The target, a Rikenellaceae cytokinin riboside 5'-monophosphate phosphoribohydrolase: MIQKVTVYLGSAAGNSPEYADNAAELGRRLAQAGVEIIYGGASVGTMWTMASAAIEAGGKVTGVFPKNFKGKKESRDRRIEVRAQGLAEMVETPDLASRVAKMTELGQACIVLPGSWGTMHELFCWLLGRQLCEHSKPVFILNTDGYYDPLRELFATMASRGFMSETDAAIPCFCSTVGEIVEKVLNWE

The starting binder, a 118-residue nanobody: QVQLQESGGGLVQPGGSLRLSCAASGSTSGILMMGWYRQVPGKERELVATITTRGRTYFADSARGRFTISRGNAKNTVYLQMNNLKPEDTAVYYCWSFYPDEDQPETWGQGTQVTVSS

Backbone model:
Amino acid sequence: MIQKVTVYLGSAAGNSPEYADNAAELGRRLAQAGVEIIYGGASVGTMWTMASAAIEAGGKVTGVFPKNFKGKKESRDRRIEVRAQGLAEMVETPDLASRVAKMTELGQACIVLPGSWGTMHELFCWLLGRQLCEHSKPVFILNTDGYYDPLRELFATMASRGFMSETDAAIPCFCSTVGEIVEKVLNWE
Amino acid sequence: QVQLQESGGGLVQPGGSLRLSCAASGSTSGILMMGWYRQVPGKERELVATITTRGRTYFADSARGRFTISRGNAKNTVYLQMNNLKPEDTAVYYCWSFYPDEDQPETWGQGTQVTVSS
Repeated sequence: MIQKVTVYLGSAAGNSPEYADNAAELGRRLAQAGVEIIYGGASVGTMWTMASAAIEAGGKVTGVFPKNFKGKKESRDRRIEVRAQGLAEMVETPDLASRVAKMTELGQACIVLPGSWGTMHELFCWLLGRQLCEHSKPVFILNTDGYYDPLRELFATMASRGFMSETDAAIPCFCSTVGEIVEKVLNWE
Repeated sequence: QVQLQESGGGLVQPGGSLRLSCAASGSTSGILMMGWYRQVPGKERELVATITTRGRTYFADSARGRFTISRGNAKNTVYLQMNNLKPEDTAVYYCWSFYPDEDQPETWGQGTQVTVSS
């Protein structure tokens, strides 16, 4: 039974209300079911939309935030992640690599919403760990309005051109709606 | 379509107990979880407890330890057992259900009044 999920999602809001609406819906439904949420601990973009909806619904939310994001690197895009306040727990890590490792450790499954380089970094770390049999934790990808159609195509290409097995290409579960993901999480054995 | 009917509300003294019932009818096979919210006038509804189709339960902090939630044999009925009631528990209690249906993912009952006073 899945009791804790790691959610990877963007520090931006995207160009449609649908991304934020789905993030809020996911946070709300996981909280209502008593599923604890692990996320990056930022108070921006769809990351915060999901976390705040979960908190409002009475859920437990744990943030995992790197210490080295504290305001010293204005020439980098670190300003797009602001450390959240008001979470049930915040786990601080030394750097980005240890943040990703800790998020994989704490969650029993991951859910991936639309995002950019940071979200992809987190997704591929989880997928690689599955491929190398370092864990067996499931991966659910929310394909809001086809956002991840190119990614699905890329995975199929990796398999068809001989760089990956069909079994490994099937590791991520692409879902169309928040309800579908919640159902799979709640019914996971 | 799902319809929800609450019963069991009423007036009780502090320290007393009540048992709320909620019966779901209609197209109930898609329900993933059911539960209870409560609302004090002038405030937003707040979650009290939920139960999934597999019996997984969750309780808000205000309810944990005093309330229990269960499903009936037919699975279409949910019970909220409220013990050691306090005046702060006075509210309208709403049955709620969730199913993965993008048009109407939530259904609410009409509510039942619980009043805890001496």

The site combines helical surface around target R29, Q32 and A33, a helical stretch from G179 to N187, and loop residues including M1, I2, G34 and V35. The nanobody meets it with all three CDR loops and some framework residues. Numbering is sequential along each chain and follows no antibody scheme.

Every structure and outcome here comes from computation, and none from experiment. Each step makes replacements in the current lead, the best binder design so far.

## Step 1: Positions 33 and 100

Q: What happens with M to L at position 33 in CDR1, plus P to K at position 100 in CDR3?

A: The design ranks about the same, so the start remains the current lead. L33 keeps methionine's contacts with target Q32 and A33 and adds L186. K100 trades proline's contact with target G179 for a salt bridge to E183. Binder L32, however, loses target V182 and L186, so gains and losses may cancel.

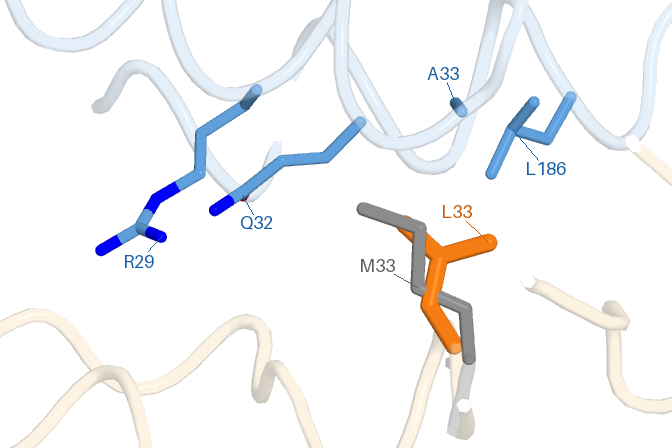
M to L at position 33, with the old side chain gray, the new one orange, and target R29, Q32, A33 and L186 blue. Dashes in these pictures mark polar contacts in a single prediction; the text counts only contacts that most of the models share.

## Step 2: Position 98

Q: How does F to D at position 98, in CDR3, fare?

A: It ranks far worse and is dropped. F98 lies against target R29, while the variant cannot be placed with confidence. Aspartate might seem a natural partner for arginine, but a broad ring probably offers a surface that a small carboxylate cannot.

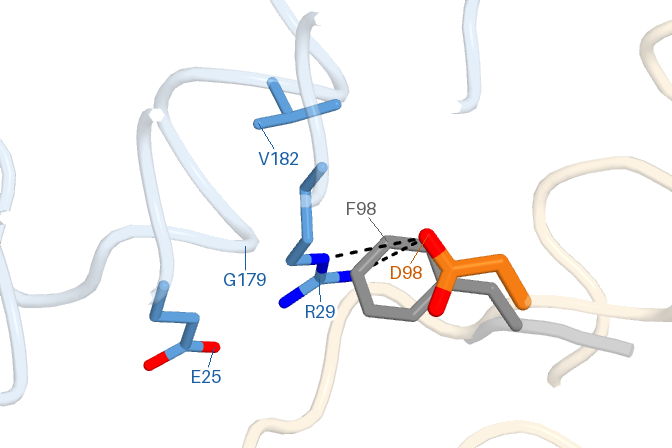
F to D at position 98, beside target E25, R29, G179 and V182.

## Step 3: Positions 32 and 98

Q: What about L to D at position 32, in CDR1, with F to L at position 98?

A: This pair also ranks far worse and is discarded. Binder L32 normally rests on target V182, E183 and L186, and F98 on target R29, but no reliable arrangement emerges for the variant. Aspartate near E183 could be repelled, though either replacement may be responsible.

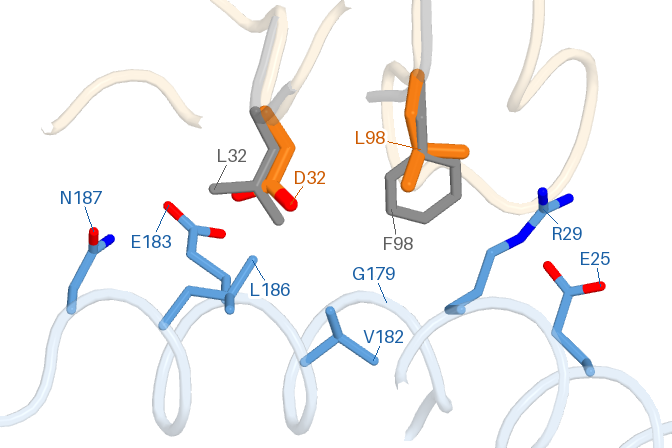
L to D at position 32 and F to L at position 98, overlaid on the earlier pose near target R29, V182, E183 and L186.

## Step 4: Positions 58 and 102

Q: Where does Y to N at position 58 in CDR2, with E to P at position 102 in CDR3, leave the design?

A: It ranks far worse, and the current lead stands. Y58 covers target A33 and G34 and hydrogen-bonds to the backbone of G58, while binder E102 only grazes target T177. The variant's placement is uncertain. Losing the ring could matter, as could proline's constraint on the loop, and this step cannot separate them.

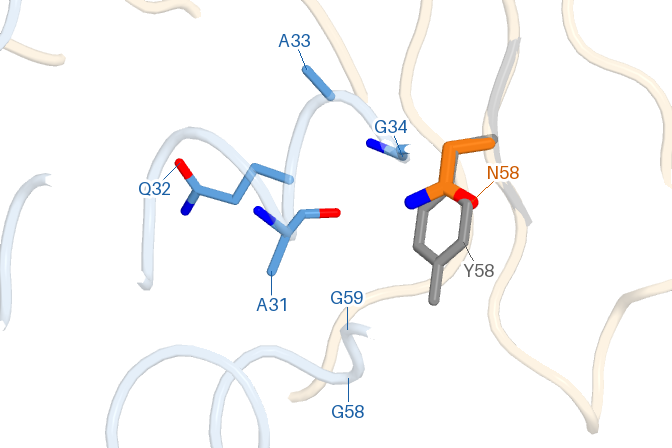
Y to N at position 58, overlaid on the earlier pose near target A33, G34 and G58.

## Step 5: Position 96

Q: What follows from W to S at position 96, in CDR3?

A: The variant ranks far worse and is set aside. Tryptophan presses against target Q32, and with serine the model finds no convincing fit. So small a side chain probably leaves a gap at the interface or undermines the loop.

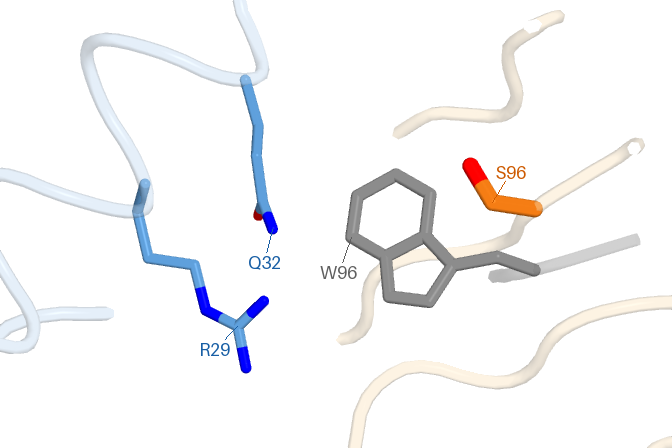
W to S at position 96, with target R29 and Q32.

## Step 6: Position 54

Q: How does R to K at position 54, in CDR2, compare?

A: Lysine ranks better, and this design becomes the current lead. Arginine touches and hydrogen-bonds to target N187 and forms a salt bridge with E189, whereas lysine simply leans on N187. Elsewhere, binder E44 no longer sits near the like charge of target E56, and binder Y58 loses its backbone hydrogen bond. Reduced repulsion may help, but the contacts do not clearly explain the gain.

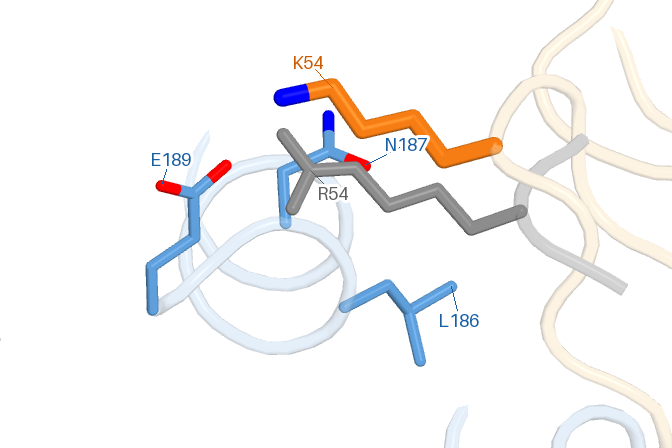
R to K at position 54, near target L186, N187 and E189.

## Step 7: Positions 32 and 33

Q: Suppose CDR1 takes L to W at position 32 and M to D at position 33. What then?

A: The result ranks far worse, and neither is kept. In the current lead, L32 meets target V182, E183 and L186, and binder M33 meets target A33. The variant has no dependable placement. Crowding by tryptophan and burial of aspartate's charge are both plausible causes.

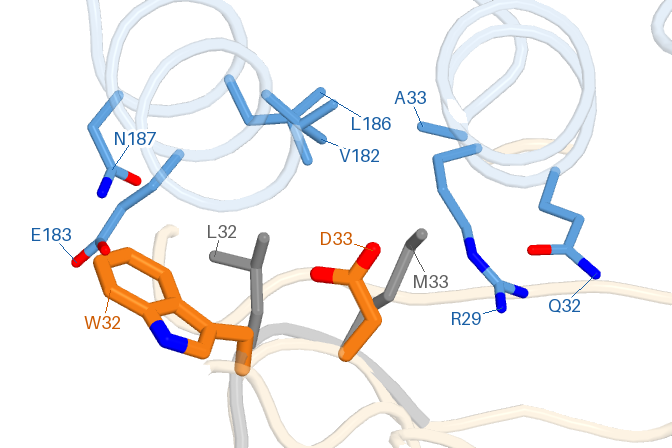
L to W at position 32 and M to D at position 33, overlaid on the earlier pose near target A33, V182, E183 and L186.

## Step 8: Positions 52 and 58

Q: What comes of T to V at position 52 with Y to N at position 58, both in CDR2?

A: The design ranks far better, and both replacements enter the current lead. Threonine hardly reaches target L186, while the nonpolar valine settles against it. N58 keeps contact with target A33 and G34 and hydrogen-bonds to the backbone of A31 and Q32. Binder R56 leaves target L186 and gains hydrogen bonds to the backbone of A33 and G34, while binder L47 loses target Q32.

Better nonpolar contact and backbone bonding could both contribute, so neither replacement earns sole credit. N58 also appears in step 4, which shows how much an outcome depends on the accompanying residues.

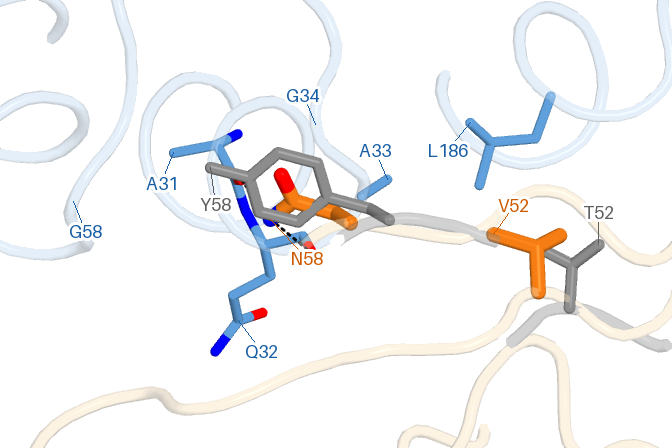
T to V at position 52 and Y to N at position 58, with target A31, Q32, A33, G34 and L186.

## Step 9: Position 98

Q: What does F to L at position 98 do alone?

A: It ranks far worse and is dropped. Leucine still touches target R29, and binder E102 gains target T177, but binder R56 loses its hydrogen bonds to target A33 and G34. The flat ring may suit arginine better and help hold the whole binder in position.

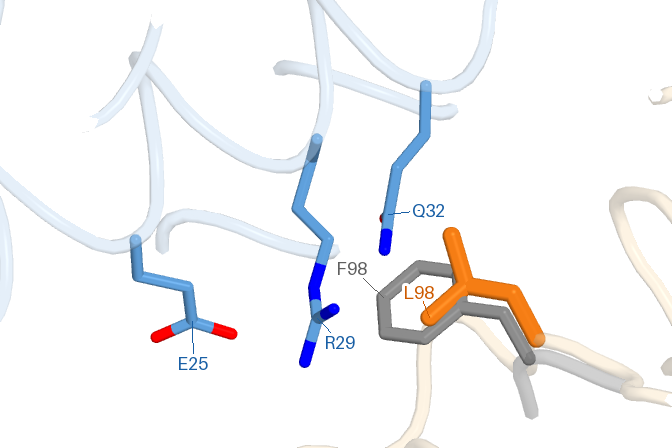
F to L at position 98, beside target E25, R29 and Q32.

## Step 10: Position 56

Q: And R to M at position 56, in CDR2?

A: The ranking is essentially unchanged, so R56 stays. Arginine lies along target M1 and V35 and hydrogen-bonds to the backbone of I2, A33 and G34. Methionine contacts target M1 and A33 without those bonds, and binder L47 regains target Q32. Packing apparently compensates for the lost polar contacts.

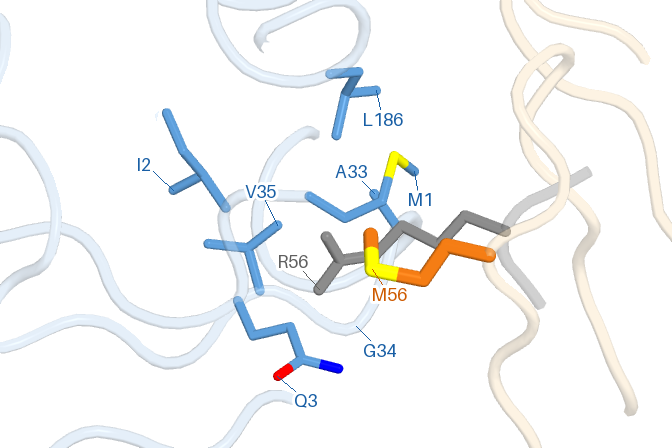
R to M at position 56, among target M1, I2, A33, G34 and V35.

## Step 11: Positions 33 and 98

Q: How do M to T at position 33 and F to Q at position 98 fare together?

A: They rank far worse and are discarded. T33 only skims target Q32 and A33, where methionine makes fuller contact. Q98 stays against target R29 and adds a hydrogen bond to Q32, but binder R56 and N58 lose some backbone bonding. The new contacts seem insufficient to offset this and the lost nonpolar surface.

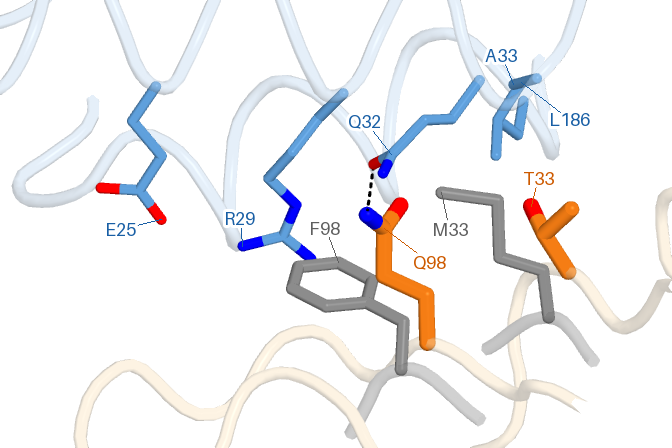
M to T at position 33 and F to Q at position 98, with target R29, Q32, A33 and L186.

## Step 12: Position 32

Q: What is the effect of L to R at position 32?

A: Arginine ranks far worse, so leucine remains. R32 makes a salt bridge with target E183 but gives up leucine's contacts with V182 and L186. Covering those hydrophobic residues appears to matter more than pairing with the charge beside them.

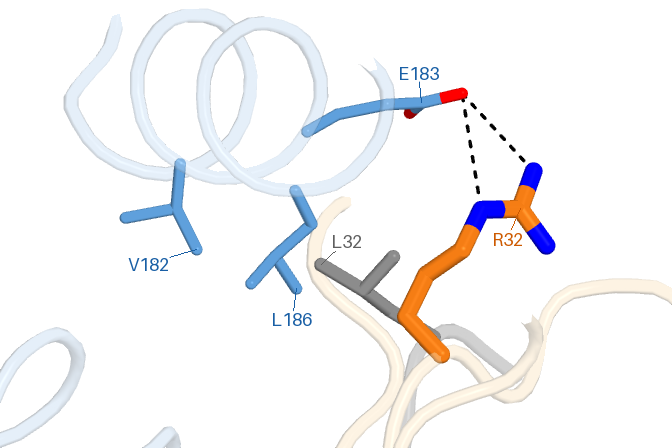
L to R at position 32, near target V182, E183 and L186.

## Step 13: Positions 56 and 100

Q: Where do R to K at position 56 and P to M at position 100 land?

A: The pair ranks far worse and is not kept. K56 retains target M1 and the bond to G34, but loses V35 and the bonds to I2 and A33. M100 touches target E183 in place of G179, and binder L32 and N58 also lose contacts. Lysine's more limited hydrogen bonding or a looser CDR3 without proline could be responsible.

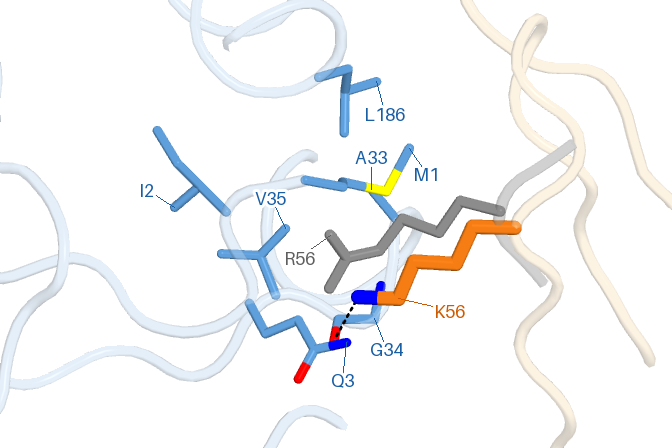
R to K at position 56, among target M1, I2, A33, G34 and V35.

## Step 14: Positions 96 and 98

Q: What if CDR3 takes W to L at position 96 and F to S at position 98?

A: That design ranks far worse, leaving the current lead in place. L96 scarcely reaches tryptophan's partner, target Q32, and S98 swaps ring contact with target R29 for a hydrogen bond. Binder L32 also loses target V182 and L186. As in steps 5 and 9, lost aromatic bulk is a likely cause.

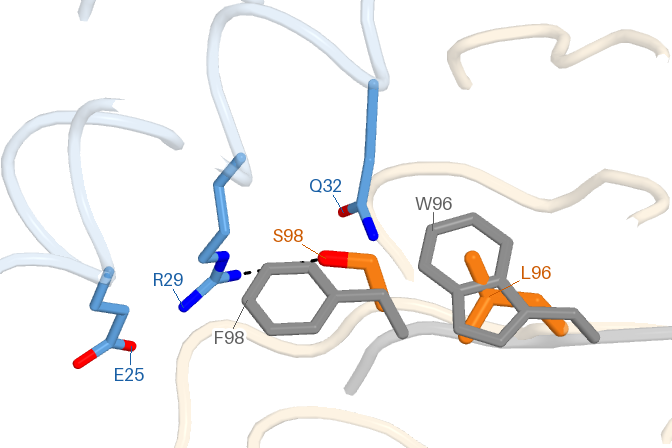
W to L at position 96 and F to S at position 98, with target E25, R29 and Q32.

## Step 15: Position 54

Q: How does K to T at position 54 turn out?

A: Threonine ranks worse, and lysine is retained. Both sit against target N187, so the contacts leave the difference unexplained. Length or positive charge may help, though arginine's result shows that these cannot be the whole story.

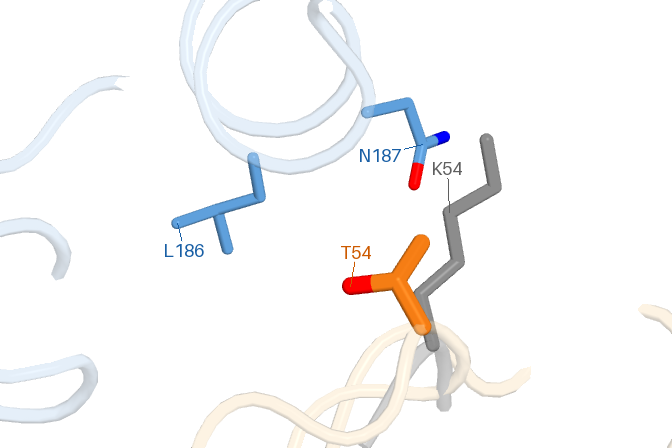
K to T at position 54, beside target L186 and N187.

## The resulting design

The best design overall: QVQLQESGGGLVQPGGSLRLSCAASGSTSGILMMGWYRQVPGKERELVATIVTKGRTNFADSARGRFTISRGNAKNTVYLQMNNLKPEDTAVYYCWSFYPDEDQPETWGQGTQVTVSS

It carries R to K at position 54, T to V at position 52 and Y to N at position 58, all in CDR2. It ranks far better than the start, and its interface is predicted with confidence, although binder D101 lies near the like charge of target E183.

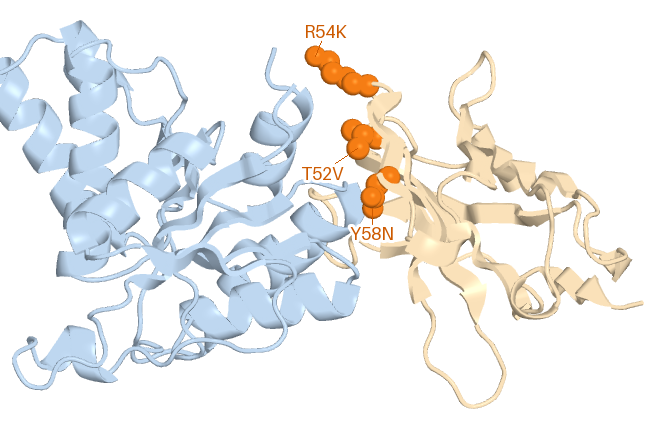
The final complex, with the target pale blue, the binder pale orange, and side chains that differ from the start as orange spheres.

The predictions favor aromatic bulk in CDR3, with W96 against target Q32 and F98 against target R29, supported by a hydrogen bond from binder Y37 and a salt bridge from binder E106. In CDR1, they favor L32 over target V182 and L186, and a sizeable nonpolar residue at position 33. In CDR2, they favor V52 against target L186 together with N58 bonding to the target backbone, and lysine over arginine or threonine at position 54. Position 56 accepts arginine or methionine, both long enough to lie against target M1.

The changes to avoid, by these predictions, are shrinking the aromatic residues, putting a charge at position 32, and trading their packing for a new hydrogen bond or salt bridge.